# Reshaping a Helical Minibinder Surface Against ClpS

The target is ClpS, the ATP-dependent Clp protease adapter protein, from Planctomycetota.

Target sequence: MNDTATRPQTRPKDKPKTDEPKMWRVVLLDDDHHTYEYVMRMMQKLFRHPLERAFKIAQTVDSQGRAVCLVTHKEHAELKRDQIHAFGPDPLMAGCKGAMSAVIEPVWGDDDDDDEPGGGGADN

Starting minibinder sequence: MSEELKRRVREKFEMVLRLVREGKLSPEEIAEKVTGKFTLEEAREVALYAKEQKKAGRISKREYADLMFILFIVEQNVERELRRLYGEEAVQ

Predicted starting complex, target first:
């Protein structure tokens, strides 16, 4: 059925492309069930981050509860989030039942270039 | 974990922590210095032991992070050597 829309969406059902951000953050969320080794291996394997960046990400998620792994376009960010969710449990942690959690977040305004070398950095 | 392994884990944790606290070597230099003293199992167990020591307040967050970085390098070095000697299935 068509929209009966007294709502903000009085226009055609698709939103204009200019309202959606071009870049998205892949954000890893901390839990107490995964080691530094697990995070660092995941950063190397899924994102091809060099050792120093992998370590900084692990350190940041441990200290702040979350860390940005990559800034990239939406479809790529969704793939990386899904890859994190599929990475499996940490074999070194008794009671670990599965992968870590990740979310994607839109980058609004001027933030999209300064956080990381863009989506091109995943190719190691 | 056997009592013998627990003793080695504590000893190797203290060895690496001392090198971190001395502050004379970079993490990479420490890793190279100590790699030959570790089995793969020991490197992993020392990392777990270090996490317990941080939770107990016996080492700082910075010391813990340095230890994790060093031990990750040690582990990769040991894995590389095992692959070189025995092939990929030697690394579990």
């Amino acid at each position: 059925m068509n929209d009966t829309a007294t709502r903000p969406q009085t226009r055609p059902k698709d939103k204009p492309k200019t309202d959606e951000p071009k870049m998205w953050r892949v954000v890893l969320l901390d839990d107490d069930h995964h080691t530094y080794e697990y995070v660092m291996r995941m950063m190397q394997k899924l994102f091809r981050h060099p050792l120093e960046r992998a370590f900084k990400i692990a350190q940041t998620v441990d200290s702040q509860g979350r860390a940005v792994c990559l800034v990239t376009h939406k479809e790529h960010a969704e793939l990386k989030r899904d890859q994190i969710h599929a990475f499996g449990p940490d074999p070194l942690m008794a009671g670990c039942k599965g992968a870590m959690s990740a979310v994607i977040e839109p980058v609004w305004g001027d933030d999209d270039d300064d956080d990381e070398p863009g989506g091109g950095g995943a190719d190691n | 974990m056997s009592e013998e392994l627990k003793r080695r884990v504590r000893e190797k944790f203290e060895m690496v922590l001392r090198l971190v606290r001395e502050g004379k070597l970079s993490p990479e230099e420490i890793a190279e210095k100590v790699t030959g003293k570790f089995t793969l199992e020991e490197a992993r167990e020392v990392a777990l032991y270090a996490k317990e020591q941080k939770k107990a307040g016996r080492i700082s967050k910075r010391e813990y992070a340095d230890l994790m970085f060093i031990l990750f390098i040690v582990e990769q070095n040991v894995e590389r050597e095992l692959r070189r000697l025995y092939g990929e299935e030697a690394v579990q």

Every structure and every binding outcome described here is computed from predicted complexes; none is a laboratory measurement.

## L48→R

L48 sits on the binder's third helix. In the starting design, which serves as the first template, it makes only slight contact with three target loop residues, T35, L92 and M93. The mutation replaces this nonpolar side chain with a long, positively charged one.

The variant is predicted to diminish binding, so the starting design remains the template. The model gives no reliable placement for R48, and no new contacts can be read. A likely reason is that a charged group gains little beside nonpolar L92 and M93.

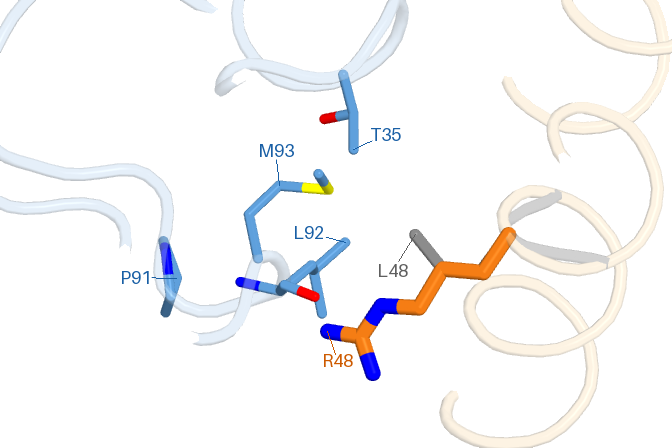
Close-up of L48→R near target residues T35, P91, L92 and M93, laid onto the earlier design's pose, with the old side chain gray, the new one orange and the target blue. These views use one predicted model apiece and draw its polar contacts as dashes; the text follows the consensus of the predictions, so the two can differ.

## F72→H

F72 lies on the binder's fourth helix and has the broadest set of contacts in the template. Its ring rests against E37, M40, R41, Q44 and L51, all on target helices. Histidine keeps an aromatic ring, but a smaller and more polar one.

Binding is predicted to diminish, and the template is unchanged. The complex is not modelled with enough certainty to assign contacts to H72. The smaller, more polar ring probably fills this largely nonpolar site less well, particularly beside M40 and L51.

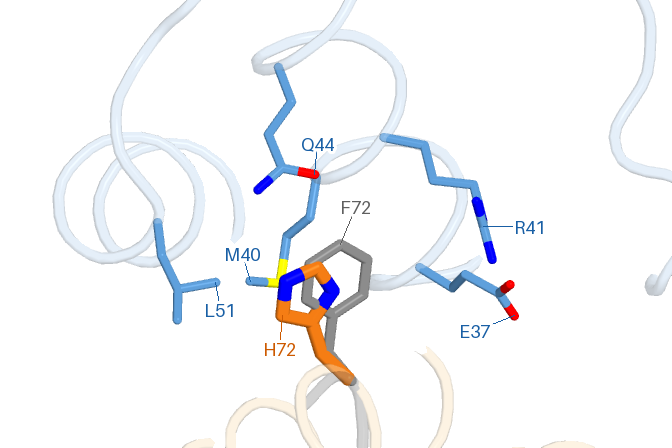
Close-up of F72→H among target residues E37, M40, R41, Q44 and L51, laid onto the earlier design's pose.

## R44→L

On the third helix, the binder's R44 forms a salt bridge with the target's E37 and packs against L92. It also lies near R41, a target residue of the same charge. Leucine removes the positive charge and keeps a nonpolar side chain.

This variant too is predicted to diminish binding, and the starting design stays in place. No dependable contacts are available for L44. The result is consistent with the loss of the charge that pairs with E37, even though leucine could in principle still suit L92.

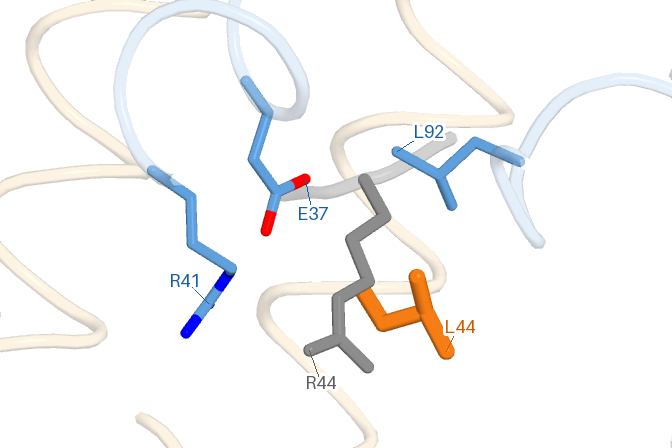
Close-up of R44→L beside target residues E37, R41 and L92.

## E79→V

E79 is near the end of the interface on the binder's fourth helix. It forms a salt bridge with the target's R41, while lying close to the like-charged E37. Valine is uncharged, so the mutation removes both the attraction and the repulsion.

The prediction is again of diminished binding, and the template does not change. V79 has no confidently modelled position. The likeliest explanation is that losing the attraction to R41 costs more than is gained by relieving the strain with E37.

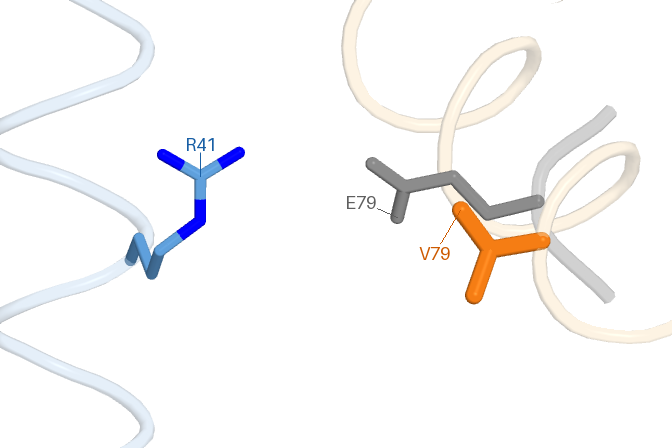
Close-up of E79→V beside target residue R41.

## F69→Y + F72→H

Two aromatic residues on the fourth helix change together. F69 packs against the target's L51 and F55, and F72 covers E37, M40, R41, Q44 and L51. Tyrosine adds a hydroxyl group to the first ring, while histidine makes the second smaller and more polar.

The pair is predicted to diminish binding, leaving the starting design as the template. Neither new side chain has a trustworthy modelled pose. F72→H is also unfavorable in its own variant, which may account for the result; the effect of F69→Y cannot be separated from it.

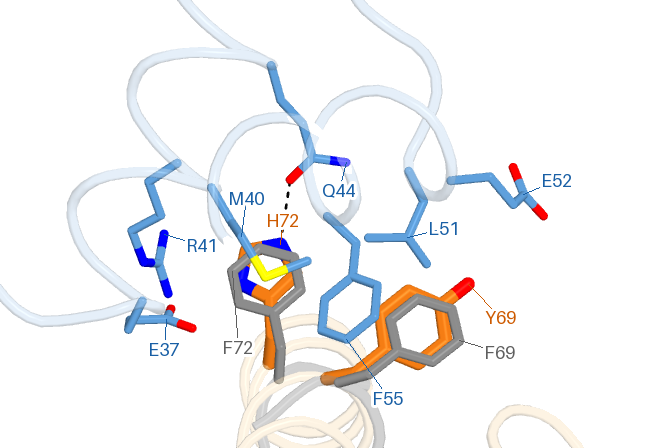
Close-up of F69→Y and F72→H around target residues E37, M40, R41, Q44, L51, E52 and F55.

## F69→E

Here F69 changes alone. In the template, its ring packs against L51 and F55, two nonpolar residues on target helices. Glutamate brings a negative charge to the same place.

Binding is predicted to diminish, and the template is kept. The model does not settle on contacts for E69. A charged side chain is poorly matched to L51 and F55, which offer it no opposite charge.

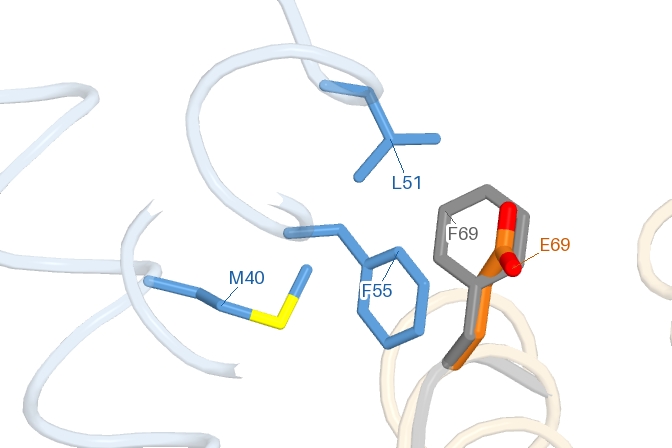
Close-up of F69→E near target residues M40, L51 and F55, laid onto the earlier design's pose.

## R44→E

This variant returns to R44, with its salt bridge to the target's E37, its packing on L92 and its nearness to R41. Glutamate reverses the charge, which could favor R41 but oppose E37.

The change is predicted to diminish binding, so the starting design is still carried forward. E44 cannot be placed with confidence. The outcome suggests that swapping attraction for repulsion at E37 is not repaid by any attraction to R41.

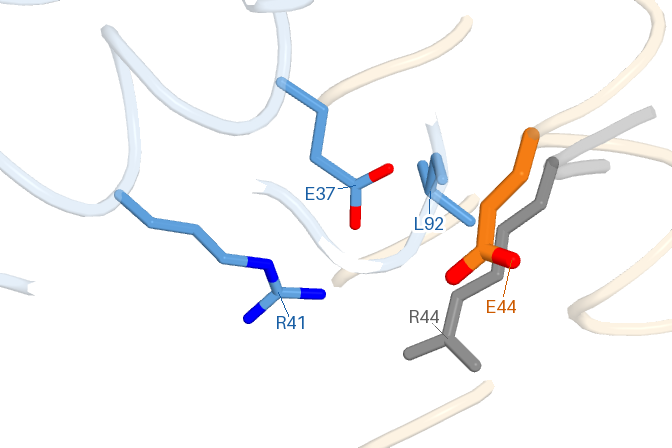
Close-up of R44→E beside target residues E37, R41 and L92.

## F69→L

F69 is changed once more, from the same starting contacts with the target's L51 and F55. Leucine is smaller than phenylalanine and lacks the aromatic ring, but it is still nonpolar.

This variant is predicted to boost binding by a large margin and becomes the new template. L69 packs on the same two target residues, L51 and F55. Its nonpolar character suits them, but the unchanged contacts do not explain why the gain is so large.

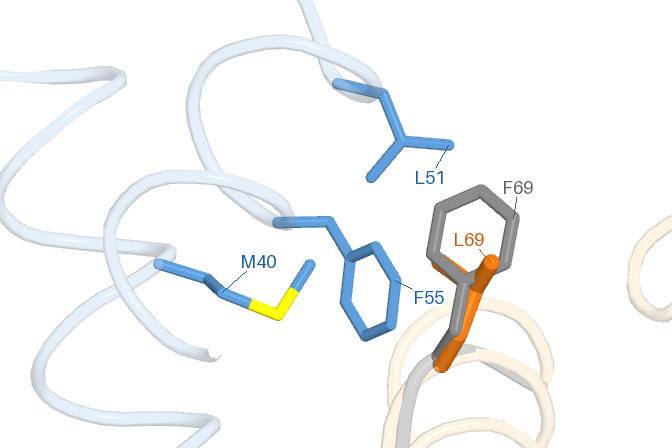
Close-up of F69→L near target residues M40, L51 and F55.

## R44→H + F72→Y

In the new template, the binder's R44 packs on L92 and lies near the like-charged R41. F72 still covers E37, M40, R41, Q44 and L51. Histidine usually carries less positive charge than arginine, and tyrosine adds a hydroxyl group to the phenylalanine ring.

Together, these mutations are predicted to diminish binding, and the template carrying L69 is retained. H44 still packs on L92. Y72 keeps all of F72's packing and gains a hydrogen bond to Q44. The contacts therefore do not explain the loss, and it cannot be assigned to either mutation.

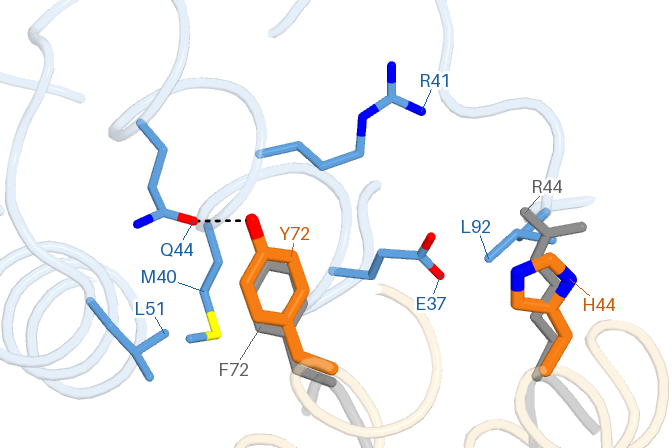
Close-up of R44→H and F72→Y around target residues E37, M40, R41, Q44, L51 and L92.

## M68→Q

M68 is on the fourth helix, next to the position that now holds L69. It packs against Y36, an aromatic residue on a target helix. Glutamine is of similar length but polar.

The variant is predicted to boost binding strongly, and it replaces the template. Q68 packs on Y36 just as M68 does. Evidently a polar side chain is tolerated against this tyrosine, but the contacts do not show where the large gain comes from.

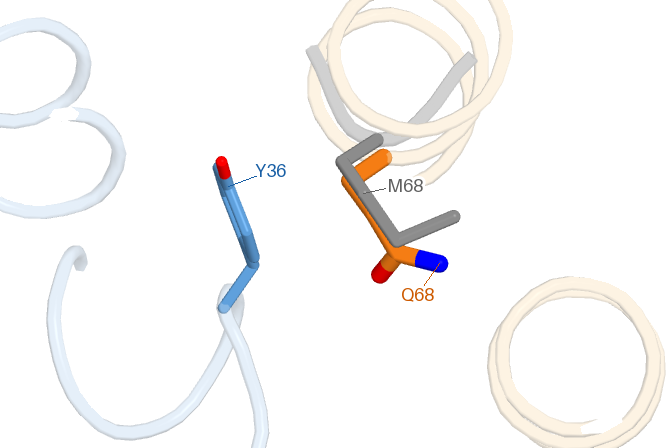
Close-up of M68→Q against target residue Y36.

## K61→R + A65→L

Both residues lie on the fourth helix. K61 has only a marginal contact with the target's S63, while A65 packs on F55 and Q59. Arginine preserves the positive charge at the first position, and leucine adds nonpolar bulk at the second.

The pair is predicted to boost binding, and the variant becomes the template. R61 forms a salt bridge with the target's D62. L65 now packs on Y36 and Q59 but no longer on F55. Elsewhere, the binder's E79 is no longer close to the like-charged E37. The new charge pair and the larger nonpolar side chain are both plausible contributors, but their shares cannot be separated.

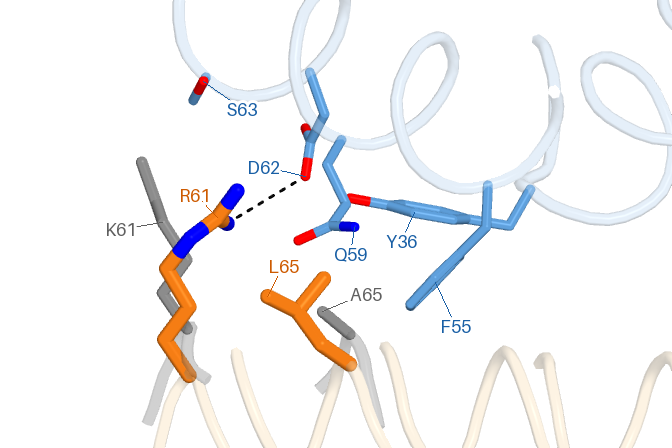
Close-up of K61→R and A65→L among target residues Y36, F55, Q59, D62 and S63.

## A47→S

A47, on the third helix, has only a light contact with the target's E37. Serine is nearly as small but carries a hydroxyl group.

Despite its modest size, the change is predicted to diminish binding, and the template stands. S47 makes no lasting contact with the target. Losing so slight a touch is a thin explanation, and the cause remains unclear.

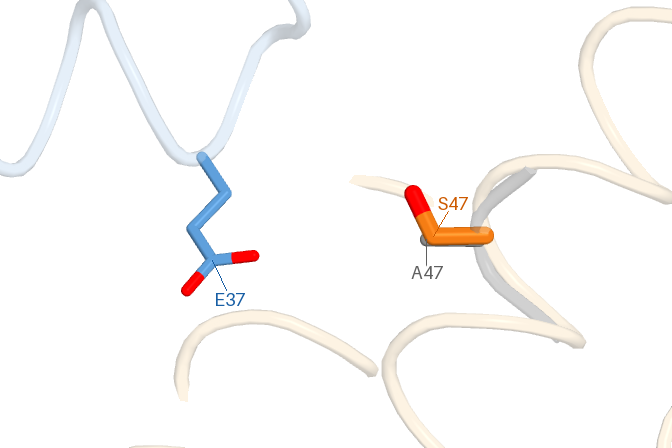
Close-up of A47→S near target residue E37.

## L69→M + F72→W

This variant alters two neighboring contact points on the fourth helix. L69 packs on the target's L51 and F55, and F72 on E37, M40, R41, Q44 and L51. Methionine is a more flexible nonpolar side chain, and tryptophan is a larger aromatic one.

Binding is predicted to diminish sharply, and the template is not replaced. Neither M69 nor W72 has a confident position in the model. Both replacements are largely nonpolar, so lost polarity matching is not an obvious cause. Tryptophan's extra size may be hard to accommodate, but the pair does not reveal which mutation matters.

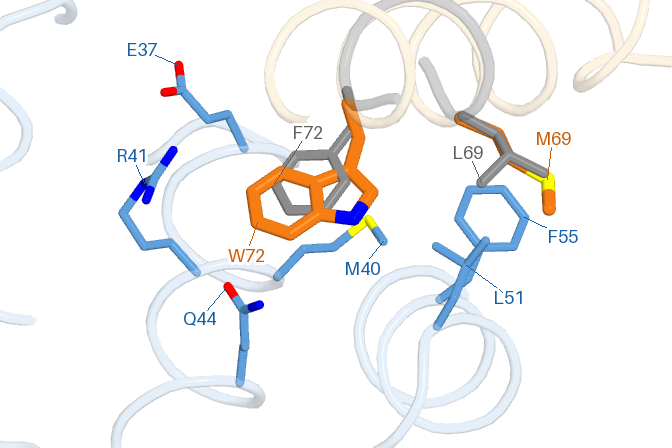
Close-up of L69→M and F72→W around target residues E37, M40, R41, Q44, L51 and F55.

## I73→M

I73 follows F72 on the fourth helix and packs against the target's L51. Methionine is also nonpolar, but unbranched and more flexible.

Predicted binding is essentially unchanged, so the template keeps I73. M73 packs on L51 as well. The similar result fits a site where either nonpolar side chain can meet a nonpolar partner.

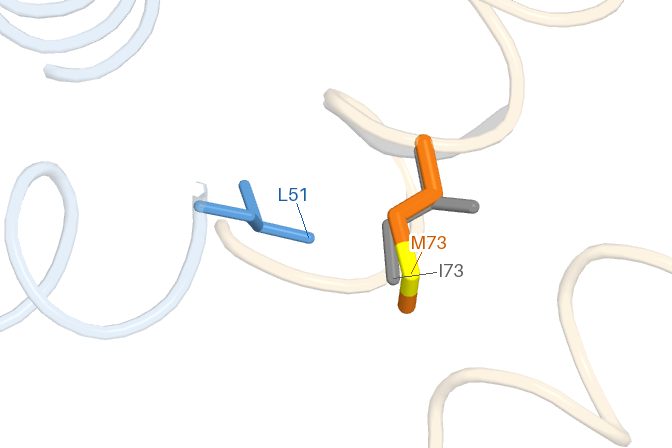
Close-up of I73→M against target residue L51.

## R44→D

In the current template, the binder's R44 packs on L92 and lies near the target's like-charged R41. Aspartate is shorter than arginine and has the opposite charge.

The variant is predicted to diminish binding greatly, and the template is unaltered. D44 has no reliable modelled contacts. As with glutamate here, a negative charge near E37 is probably unfavorable, and the short side chain also has less to offer L92.

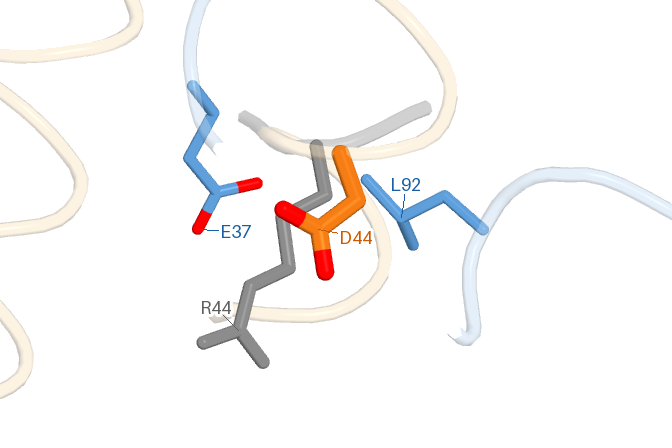
Close-up of R44→D beside target residues E37 and L92.

## E75→I

E75 occupies the fourth helix between F72 and E79. It forms a salt bridge with the target's R41 but also lies close to E37, which carries the same charge. Isoleucine removes the charge and presents a branched nonpolar side chain.

This mutation is predicted to boost binding, and the variant becomes the template. I75 packs on E37. Elsewhere, the binder's E79 again comes close to E37, and L48 loses its packing on L92. Removing one negative charge from beside E37 may outweigh the lost salt bridge, especially as E79 still pairs with R41.

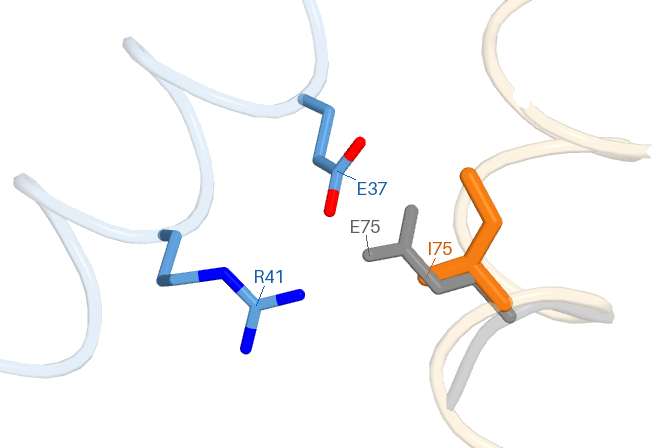
Close-up of E75→I beside target residues E37 and R41.

## The final design

The last template is the best design overall. It combines F69→L, M68→Q, K61→R, A65→L and E75→I, and its predicted binding is far stronger than that of the starting design.

Final minibinder sequence: MSEELKRRVREKFEMVLRLVREGKLSPEEIAEKVTGKFTLEEAREVALYAKEQKKAGRISRREYLDLQLILFIVIQNVERELRRLYGEEAVQ

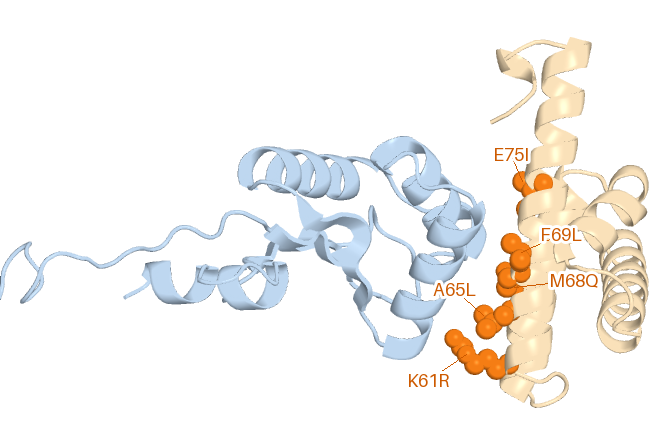
The whole final complex, with the target in pale blue, the binder in pale orange and the side chains that differ from the start shown as orange spheres.

## What this target wants from a binder

The predictions favor a fourth helix with a nonpolar core. At position 69, leucine is the best choice tried, facing the target's L51 and F55, while glutamate is unfavorable. Phenylalanine is the safest choice at 72: histidine alone is predicted to weaken binding, and tyrosine and tryptophan appear only in unfavorable pairs. Position 73 needs a nonpolar side chain to meet L51, and isoleucine and methionine serve about equally well.

Around this core, charge has to be matched to place. Position 44 favors arginine, which in the final model pairs with E37 and packs on L92. Leucine, glutamate and aspartate are all predicted to be worse, and histidine fares poorly in a pair. Glutamate at 79 is worth keeping for its salt bridge with R41, since valine is unfavorable. At 75, however, isoleucine is predicted to be better than glutamate, so a second acid near E37 is not needed.

At the other end of the helix, arginine at 61 and leucine at 65 are favored together, with D62, Y36 and Q59 as their partners; their separate values are unknown. Glutamine at 68 is strongly favored over methionine against Y36, for reasons the contacts do not show.

On the third helix, the predictions favor keeping L48 and A47 over arginine and serine, respectively. The main things to avoid are acids at 44, a charge at 69 and a polar replacement such as histidine at 72.